# Editing a nanobody against a polyketide cyclase/dehydrase

The target was a polyketide cyclase/dehydrase from Oscillospiraceae, possibly a single domain of the full protein. Its site comprised neighboring strands and the loops around them, with a tryptophan, a cysteine and a tyrosine exposed among several charged residues.

Target sequence: MKRERISQMAAVLHAPVEQVWNVVTDNTDWSWRSDLCAIKEKPDGVTFIEYPKKGSETVFRIVKKDPYRLYAFHMEHAMFTGEWTGEFSKAPSGGTCIVFTERLRIRNPVIWLLSFALMDLHGMQERYFHDLRVKLGEKSDEEA

Starting binder, a 112-residue nanobody (VHH): EVQLVESGGGLVQAGGSLRLSCVASGINIADDVLAWYRQPPGNERDWVATILYDKTGYADSVKGRFTVSRDNAKNTLYLQMNSLEPEDTATYYCWDYELKIWGQGTLVTVSS

A model of the two together, with the target as the first chain:
Amino acid sequence: MKRERISQMAAVLHAPVEQVWNVVTDNTDWSWRSDLCAIKEKPDGVTFIEYPKKGSETVFRIVKKDPYRLYAFHMEHAMFTGEWTGEFSKAPSGGTCIVFTERLRIRNPVIWLLSFALMDLHGMQERYFHDLRVKLGEKSDEEA
Amino acid sequence: EVQLVESGGGLVQAGGSLRLSCVASGINIADDVLAWYRQPPGNERDWVATILYDKTGYADSVKGRFTVSRDNAKNTLYLQMNSLEPEDTATYYCWDYELKIWGQGTLVTVSS
């Protein structure tokens, strides 16, 4: 039985793909994330935990890490499980094209219905991309 | 038995400084994600600062004025609060994300 919410967002960044990849995959520097208090890497080398400013932590398990091309992980949270996929490529302009896909599977029907009112998945992705552009020293799309 | 105990709160004039301590007993907190939260009178608890090893994060309202640190030898978390404002008046709590436990809190009152 699928109680799924899918959110996909794409962006073109000016920074080269190596720089974008390094920022996205560096779990030792969460300072650019406006939604997080901390990220803790586990000793197994494939698990990390995000501690948000509000709400419960999410446990991530890396399932694919193909440098500068594909980053994917499984997510485990009190309210959902899911998969995240980040695709990276060179943009024609010389920067980086990213396509991030999040597929959440909500644990029960009541939480699933509430998630439409309480979880702004699109807004959460926009916040992430805004934080990423700021970290990379890029102007917001509004000012371009 | 695992406990977190805050201390160092009190009355201070605006512009002043105060240092809070949170002593852990019954467990070693060196590898834990630790935070300070505060609860202003009549409001919910708000995140203030977080520390994991040598990495720190701060709420925008306290950046540049507050510093979180810890002394692993004393099993103690600190919050140095400088340039205090009346809006900083709250009960301050330490929080361990790993154990999901709170301290009892210490009251800080900043007078104008």

Numbering runs sequentially along each chain and follows no antibody scheme. All structures and outcomes below were computed, and none was verified in the laboratory. Each mutant was made from the best design so far.

## CDR contacts with the target strands

The first mutant changed V to D at position 33 in CDR1 and Y to V at position 97 in CDR3. The binder's V33 had rested against target K40 and Y51, and its Y97 against target C37 and Y51. The pair was predicted to be strongly deleterious. No reliable binding mode emerged, perhaps because a carboxylate is costly to bury, although the two edits could not be judged separately.

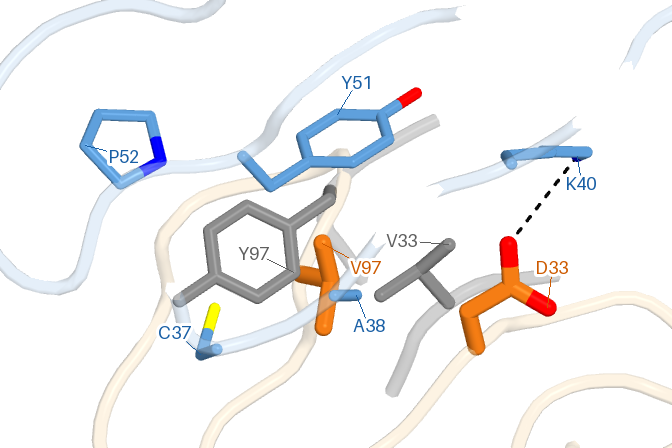
V to D at position 33 and Y to V at position 97 near target C37, K40 and Y51, with old side chains gray, new ones orange and target residues blue. These views use one predicted model apiece and draw its polar contacts as dashes; the text goes by what most predictions agree on, which may be fewer bonds.

Next, L to I at position 52 in CDR2 was combined with E to V at position 98 in CDR3. Binder L52 had touched target W30 and K40, while binder E98 had formed a salt bridge with target K40 and a hydrogen bond to target Y51. The calculation heavily disfavored this mutant and left its placement uncertain. Valine can make neither polar interaction, which offered one explanation, but the altered branching at position 52 may also have mattered.

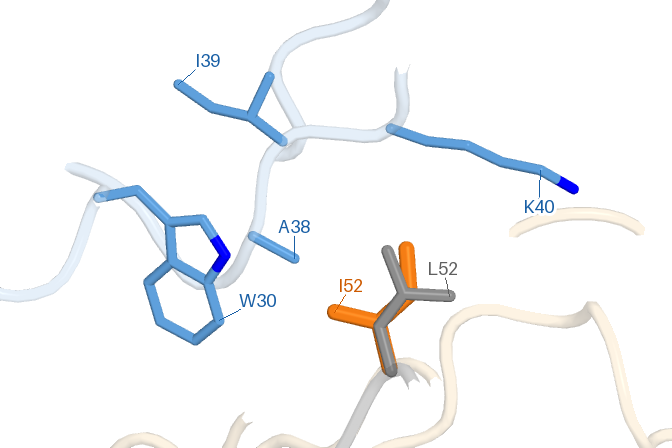
L to I at position 52, beside target W30, A38, I39 and K40.

A single edit, Y to D at position 97, replaced the ring that lay on target C37 and Y51. It was computed to be unfavorable. The complex could not be modelled with confidence, and a short, charged side chain probably made a poor partner for this largely nonpolar patch.

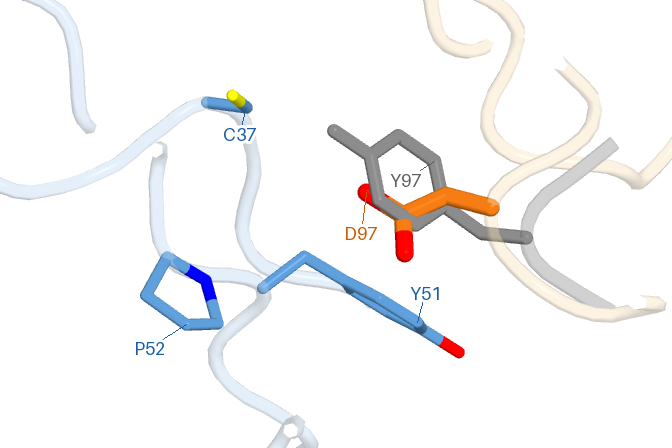
Y to D at position 97, beside target C37, Y51 and P52.

Another mutant paired V to I at position 33 with L to P at position 52. Both old residues had contacted target K40, with the valine also reaching target Y51 and the leucine target W30. Together the edits were expected to reduce affinity greatly. No dependable arrangement was found. Isoleucine may have crowded its neighbors, or proline may have distorted the CDR2 backbone.

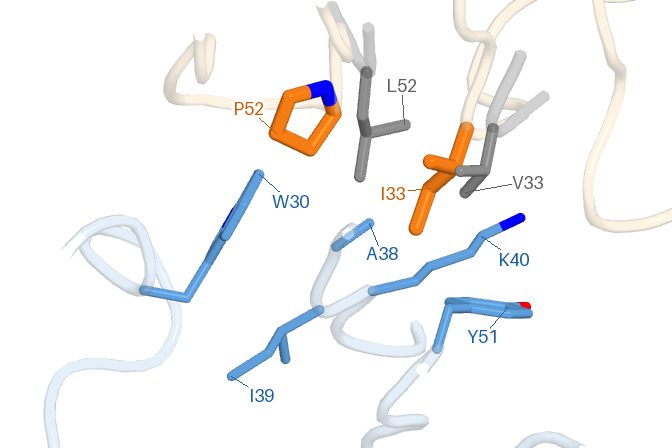
V to I at position 33 and L to P at position 52, near target W30, K40 and Y51.

The starting design, still the best so far, then received K to I at position 55 in CDR2 and Y to I at position 97. The lysine had lain along target T28 and W30, and the tyrosine on target C37 and Y51. This combination was predicted to be beneficial, and both edits were carried forward.

Binder I55 kept the lysine's partners, whereas I97 touched only target Y51. Elsewhere, the binder's Y37 and T50 gained hydrogen bonds to the backbones of target K53 and C37, respectively, and T50 also met target W30. Binder E98 lost its hydrogen bond to target Y51. These shifts suggested that the nanobody had settled differently onto the site, through either edit or both.

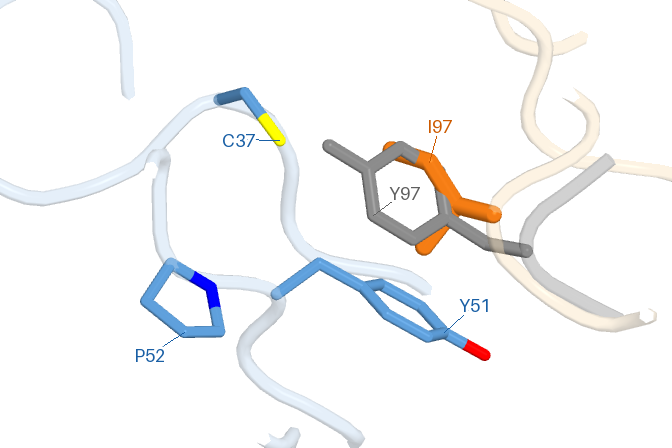
Y to I at position 97, beside target C37, Y51 and P52.

The edit I to V at position 97 then trimmed one carbon from the side chain touching target Y51. The calculation favored it, and it joined the best design so far. Binder V97 reached both C37 and Y51 of the target, and binder V33 gained contact with target A38, so the smaller residue probably let the surfaces fit more closely. In hindsight, aspartate at position 33 was the likelier problem in the first mutant.

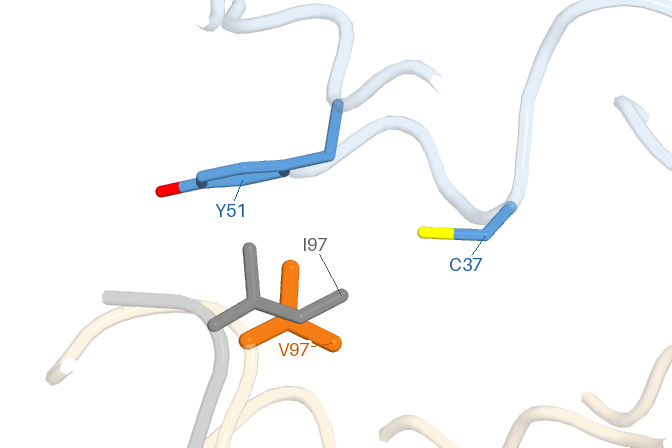
I to V at position 97, beside target C37 and Y51.

## The surface around target K40 and W30

In CDR1, D to S at position 31 altered a residue that had made a backbone hydrogen bond to target K40. The edit was predicted to be neutral and was not kept. The bond persisted with serine, as was reasonable for a main-chain interaction.

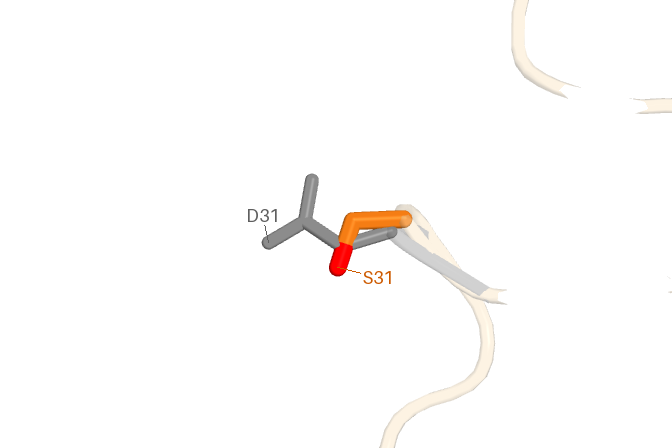
D to S at position 31, with no target residue close enough to be drawn.

The edits V to T at position 33 and Y to F at position 53 came together. Binder V33 had sat against target A38, K40 and Y51, while Y53 in CDR2 had only grazed target K40. The result was computed to be highly unfavorable, with no trustworthy placement of the binder. A hydroxyl introduced at the closely fitted position 33 was a plausible cause, though this mutant did not isolate it.

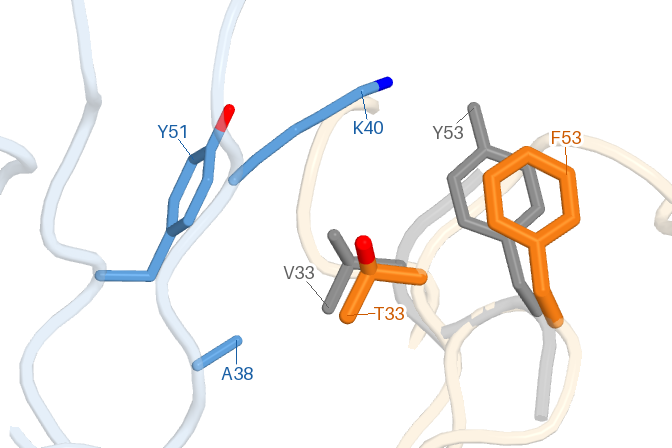
V to T at position 33 and Y to F at position 53, near target A38, K40 and Y51.

With G to L at position 57, a side chain was added where CDR2 had only brushed target W30 and S31. This was expected to reduce affinity sharply. The leucine did contact both residues, while binder T50 lost its contact with target W30. Leucine may have been too bulky for the space, but the contacts alone did not explain so large a penalty.

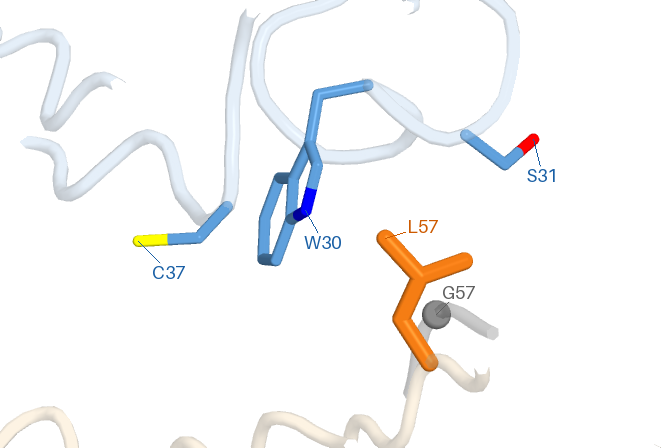
G to L at position 57, beside target W30, S31 and C37.

The edit Y to Q at position 53 removed the ring that skimmed target K40. The calculation neither favored nor disfavored it, so tyrosine stayed. Glutamine found no lasting partner, and binder V33 slipped away from target A38. The ring apparently contributed little.

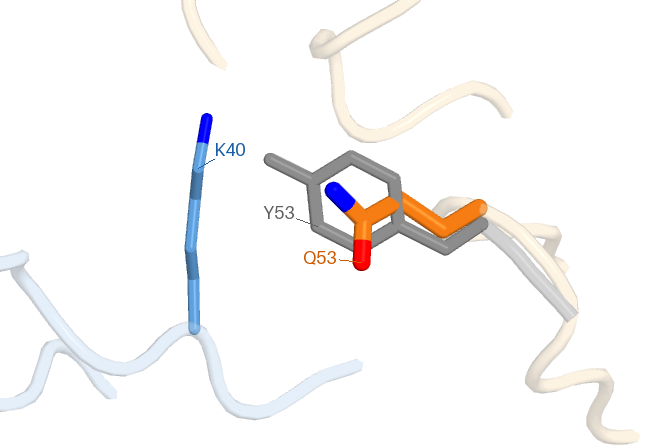
Y to Q at position 53, beside target K40.

Two side chains were then enlarged, by Y to W at position 53 and V to L at position 97. The tyrosine had lightly touched target K40, and the valine had covered target C37 and Y51. Predicted affinity was essentially unchanged, and neither edit was retained. Binder W53 lay against target K40, and binder D31 gained a salt bridge to that lysine. However, binder L97 kept only target Y51, and binder V33 lost target A38. Gains and losses may have cancelled.

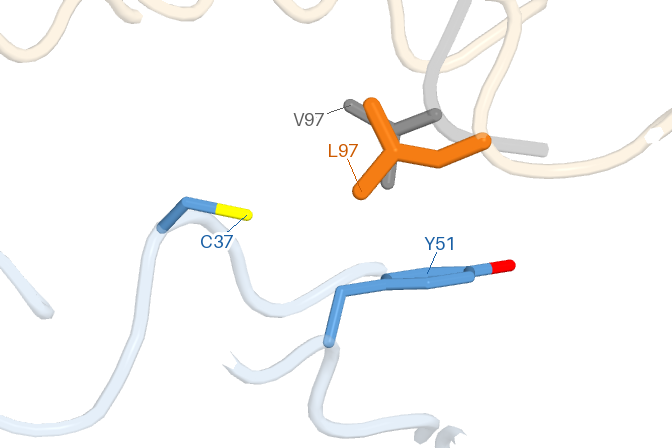
V to L at position 97, beside target C37 and Y51.

Tested alone, V to T at position 33 exchanged a methyl for a hydroxyl against target A38, K40 and Y51. It was predicted to be deleterious. Threonine made only glancing contact with target A38 and K40 and none with Y51. Because the two side chains are nearly identical in shape, polarity was the likely cause. The penalty was smaller than in the earlier double mutant, so phenylalanine at position 53 may have added to that loss.

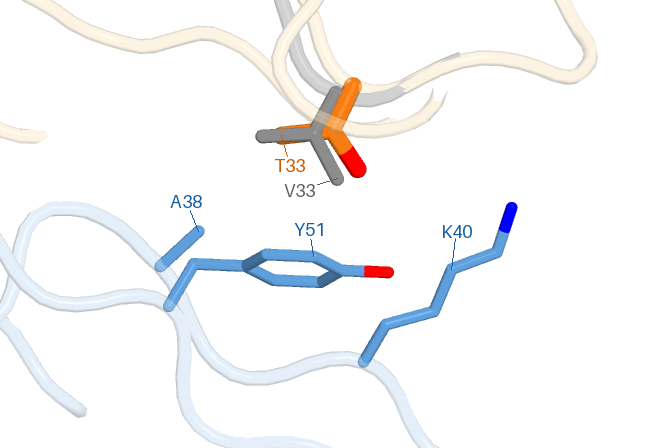
V to T at position 33, beside target A38, K40 and Y51.

The edit L to W at position 52 enlarged a residue that by then rested only on target K40. The effect was computed to be neutral, and leucine remained. Tryptophan reached target K40 and E41, and framework W47 gained contact with target W30. Apparently offsetting this, binder D31 lost its hydrogen bond to target K40, and binder V33 and I55 parted from target A38 and W30, respectively.

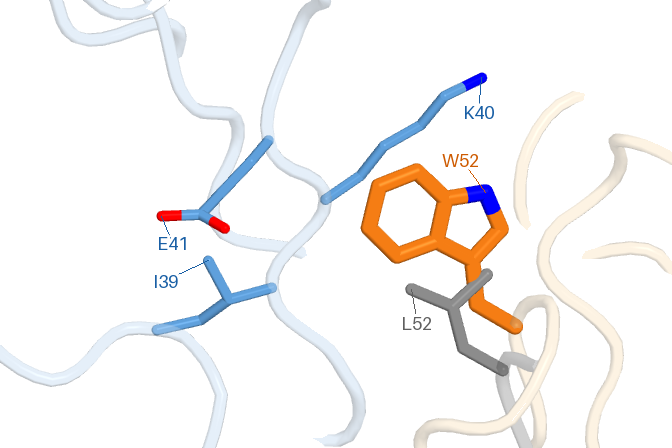
L to W at position 52, beside target I39, K40 and E41.

## CDR2 and the target loop from T28 to S31

One mutant joined I to F at position 55 with V to D at position 97. The isoleucine had contacted target T28 and W30, and the valine target C37 and Y51. It was strongly disfavored by the calculation, which produced no convincing complex. This agreed with the earlier result for aspartate at position 97, although the phenylalanine's share was unknown.

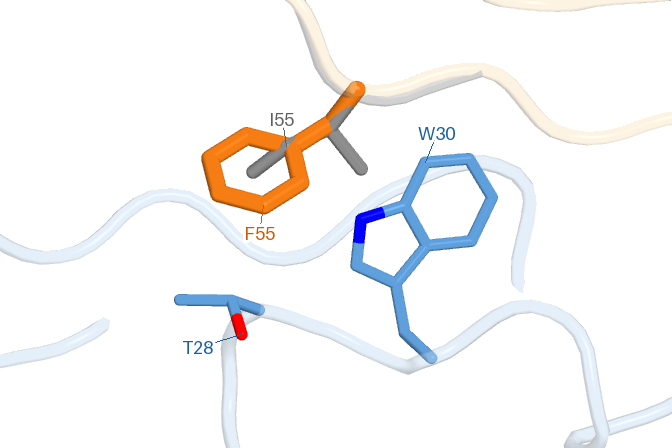
I to F at position 55 near target T28 and W30, with the mutant laid onto the earlier design's pose.

Another combined I to R at position 55 with G to V at position 57. Binder I55 had lain on target T28 and W30, and binder G57 had scarcely reached target W30 and S31. The pair was expected to enhance affinity, and both edits were adopted.

Binder R55 kept the isoleucine's contacts, V57 settled against target W30 and S31, and binder L52 regained target W30. Binder T50 lost that tryptophan, just as it had with leucine at position 57, so this loss alone could not explain the leucine result. Valine may have filled a space too small for leucine, and arginine can lie favorably along an aromatic ring, but neither edit was tested alone.

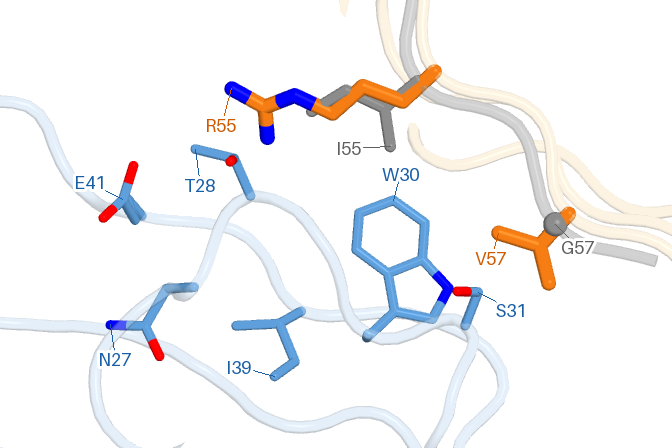
I to R at position 55 and G to V at position 57, near target T28, W30 and S31.

## Neighboring positions in CDR1 and CDR3

Charges were introduced by A to K at position 30 and L to E at position 99, where neither old residue had made steady contact with the target. The mutant was predicted to be neutral and was set aside. Neither new side chain found a partner, probably because both remained in solvent.

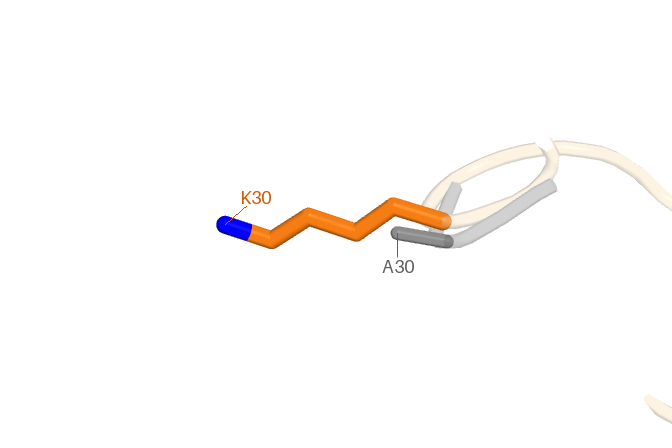
A to K at position 30, with no target residue close enough to be drawn.

The edit L to E at position 99 was also made alone, again replacing a leucine with no stable target contact. It made no appreciable difference to the computed outcome and was not kept. Glutamate stayed clear of the target, and although binder V97 lost contact with target C37, that shift appeared to cost little.

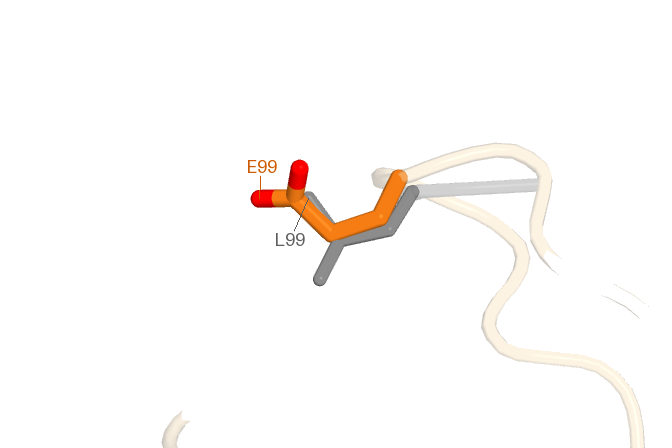
L to E at position 99, with no target residue near enough to appear.

## The interface as a whole

The best design overall carried K to R at position 55, G to V at position 57 and Y to V at position 97. It was computed to be far more favorable than the start, and its interface was modelled with confidence.

Final sequence: EVQLVESGGGLVQAGGSLRLSCVASGINIADDVLAWYRQPPGNERDWVATILYDRTVYADSVKGRFTVSRDNAKNTLYLQMNSLEPEDTATYYCWDVELKIWGQGTLVTVSS

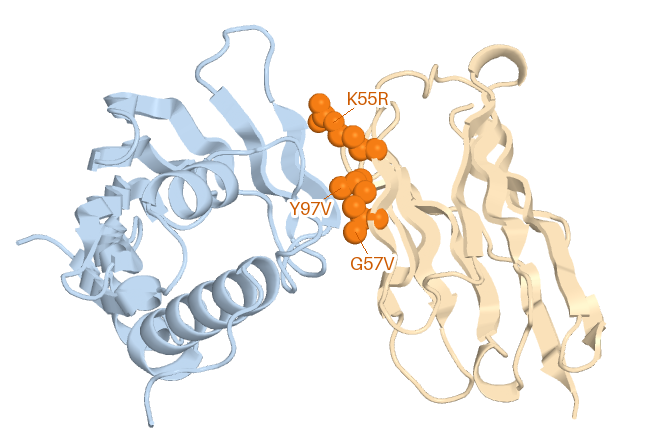
The whole final complex, with the target pale blue, the binder pale orange and side chains that differ from the start shown as orange spheres.

Over the target strands, the predictions favored compact, nonpolar side chains: valine at binder position 33 against target A38, K40 and Y51, and valine at position 97 against target C37 and Y51. Around target W30, they favored arginine at binder position 55 together with valine at 57, alongside the original leucine at 52.

Polar interactions surrounded this core in the model. Binder E98, K100 and E44 formed salt bridges with target K40, E57 and K54, respectively. Binder Y37 and T50 made hydrogen bonds to the target backbone, and framework W47 rested on target K53. Binder positions 30, 31 and 99 tolerated the edits tried, as position 53 did glutamine, without predicted gain.

The predictions argued against polar or charged residues at binder position 33, aspartate at 97 and leucine at 57. Isoleucine at 33, proline or isoleucine at 52, phenylalanine at 53 or 55, and loss of binder E98 also warranted caution, though each was seen only alongside another edit. Overall, close fit was favored over bulk, since larger side chains often gained contacts in one place while costing them in another.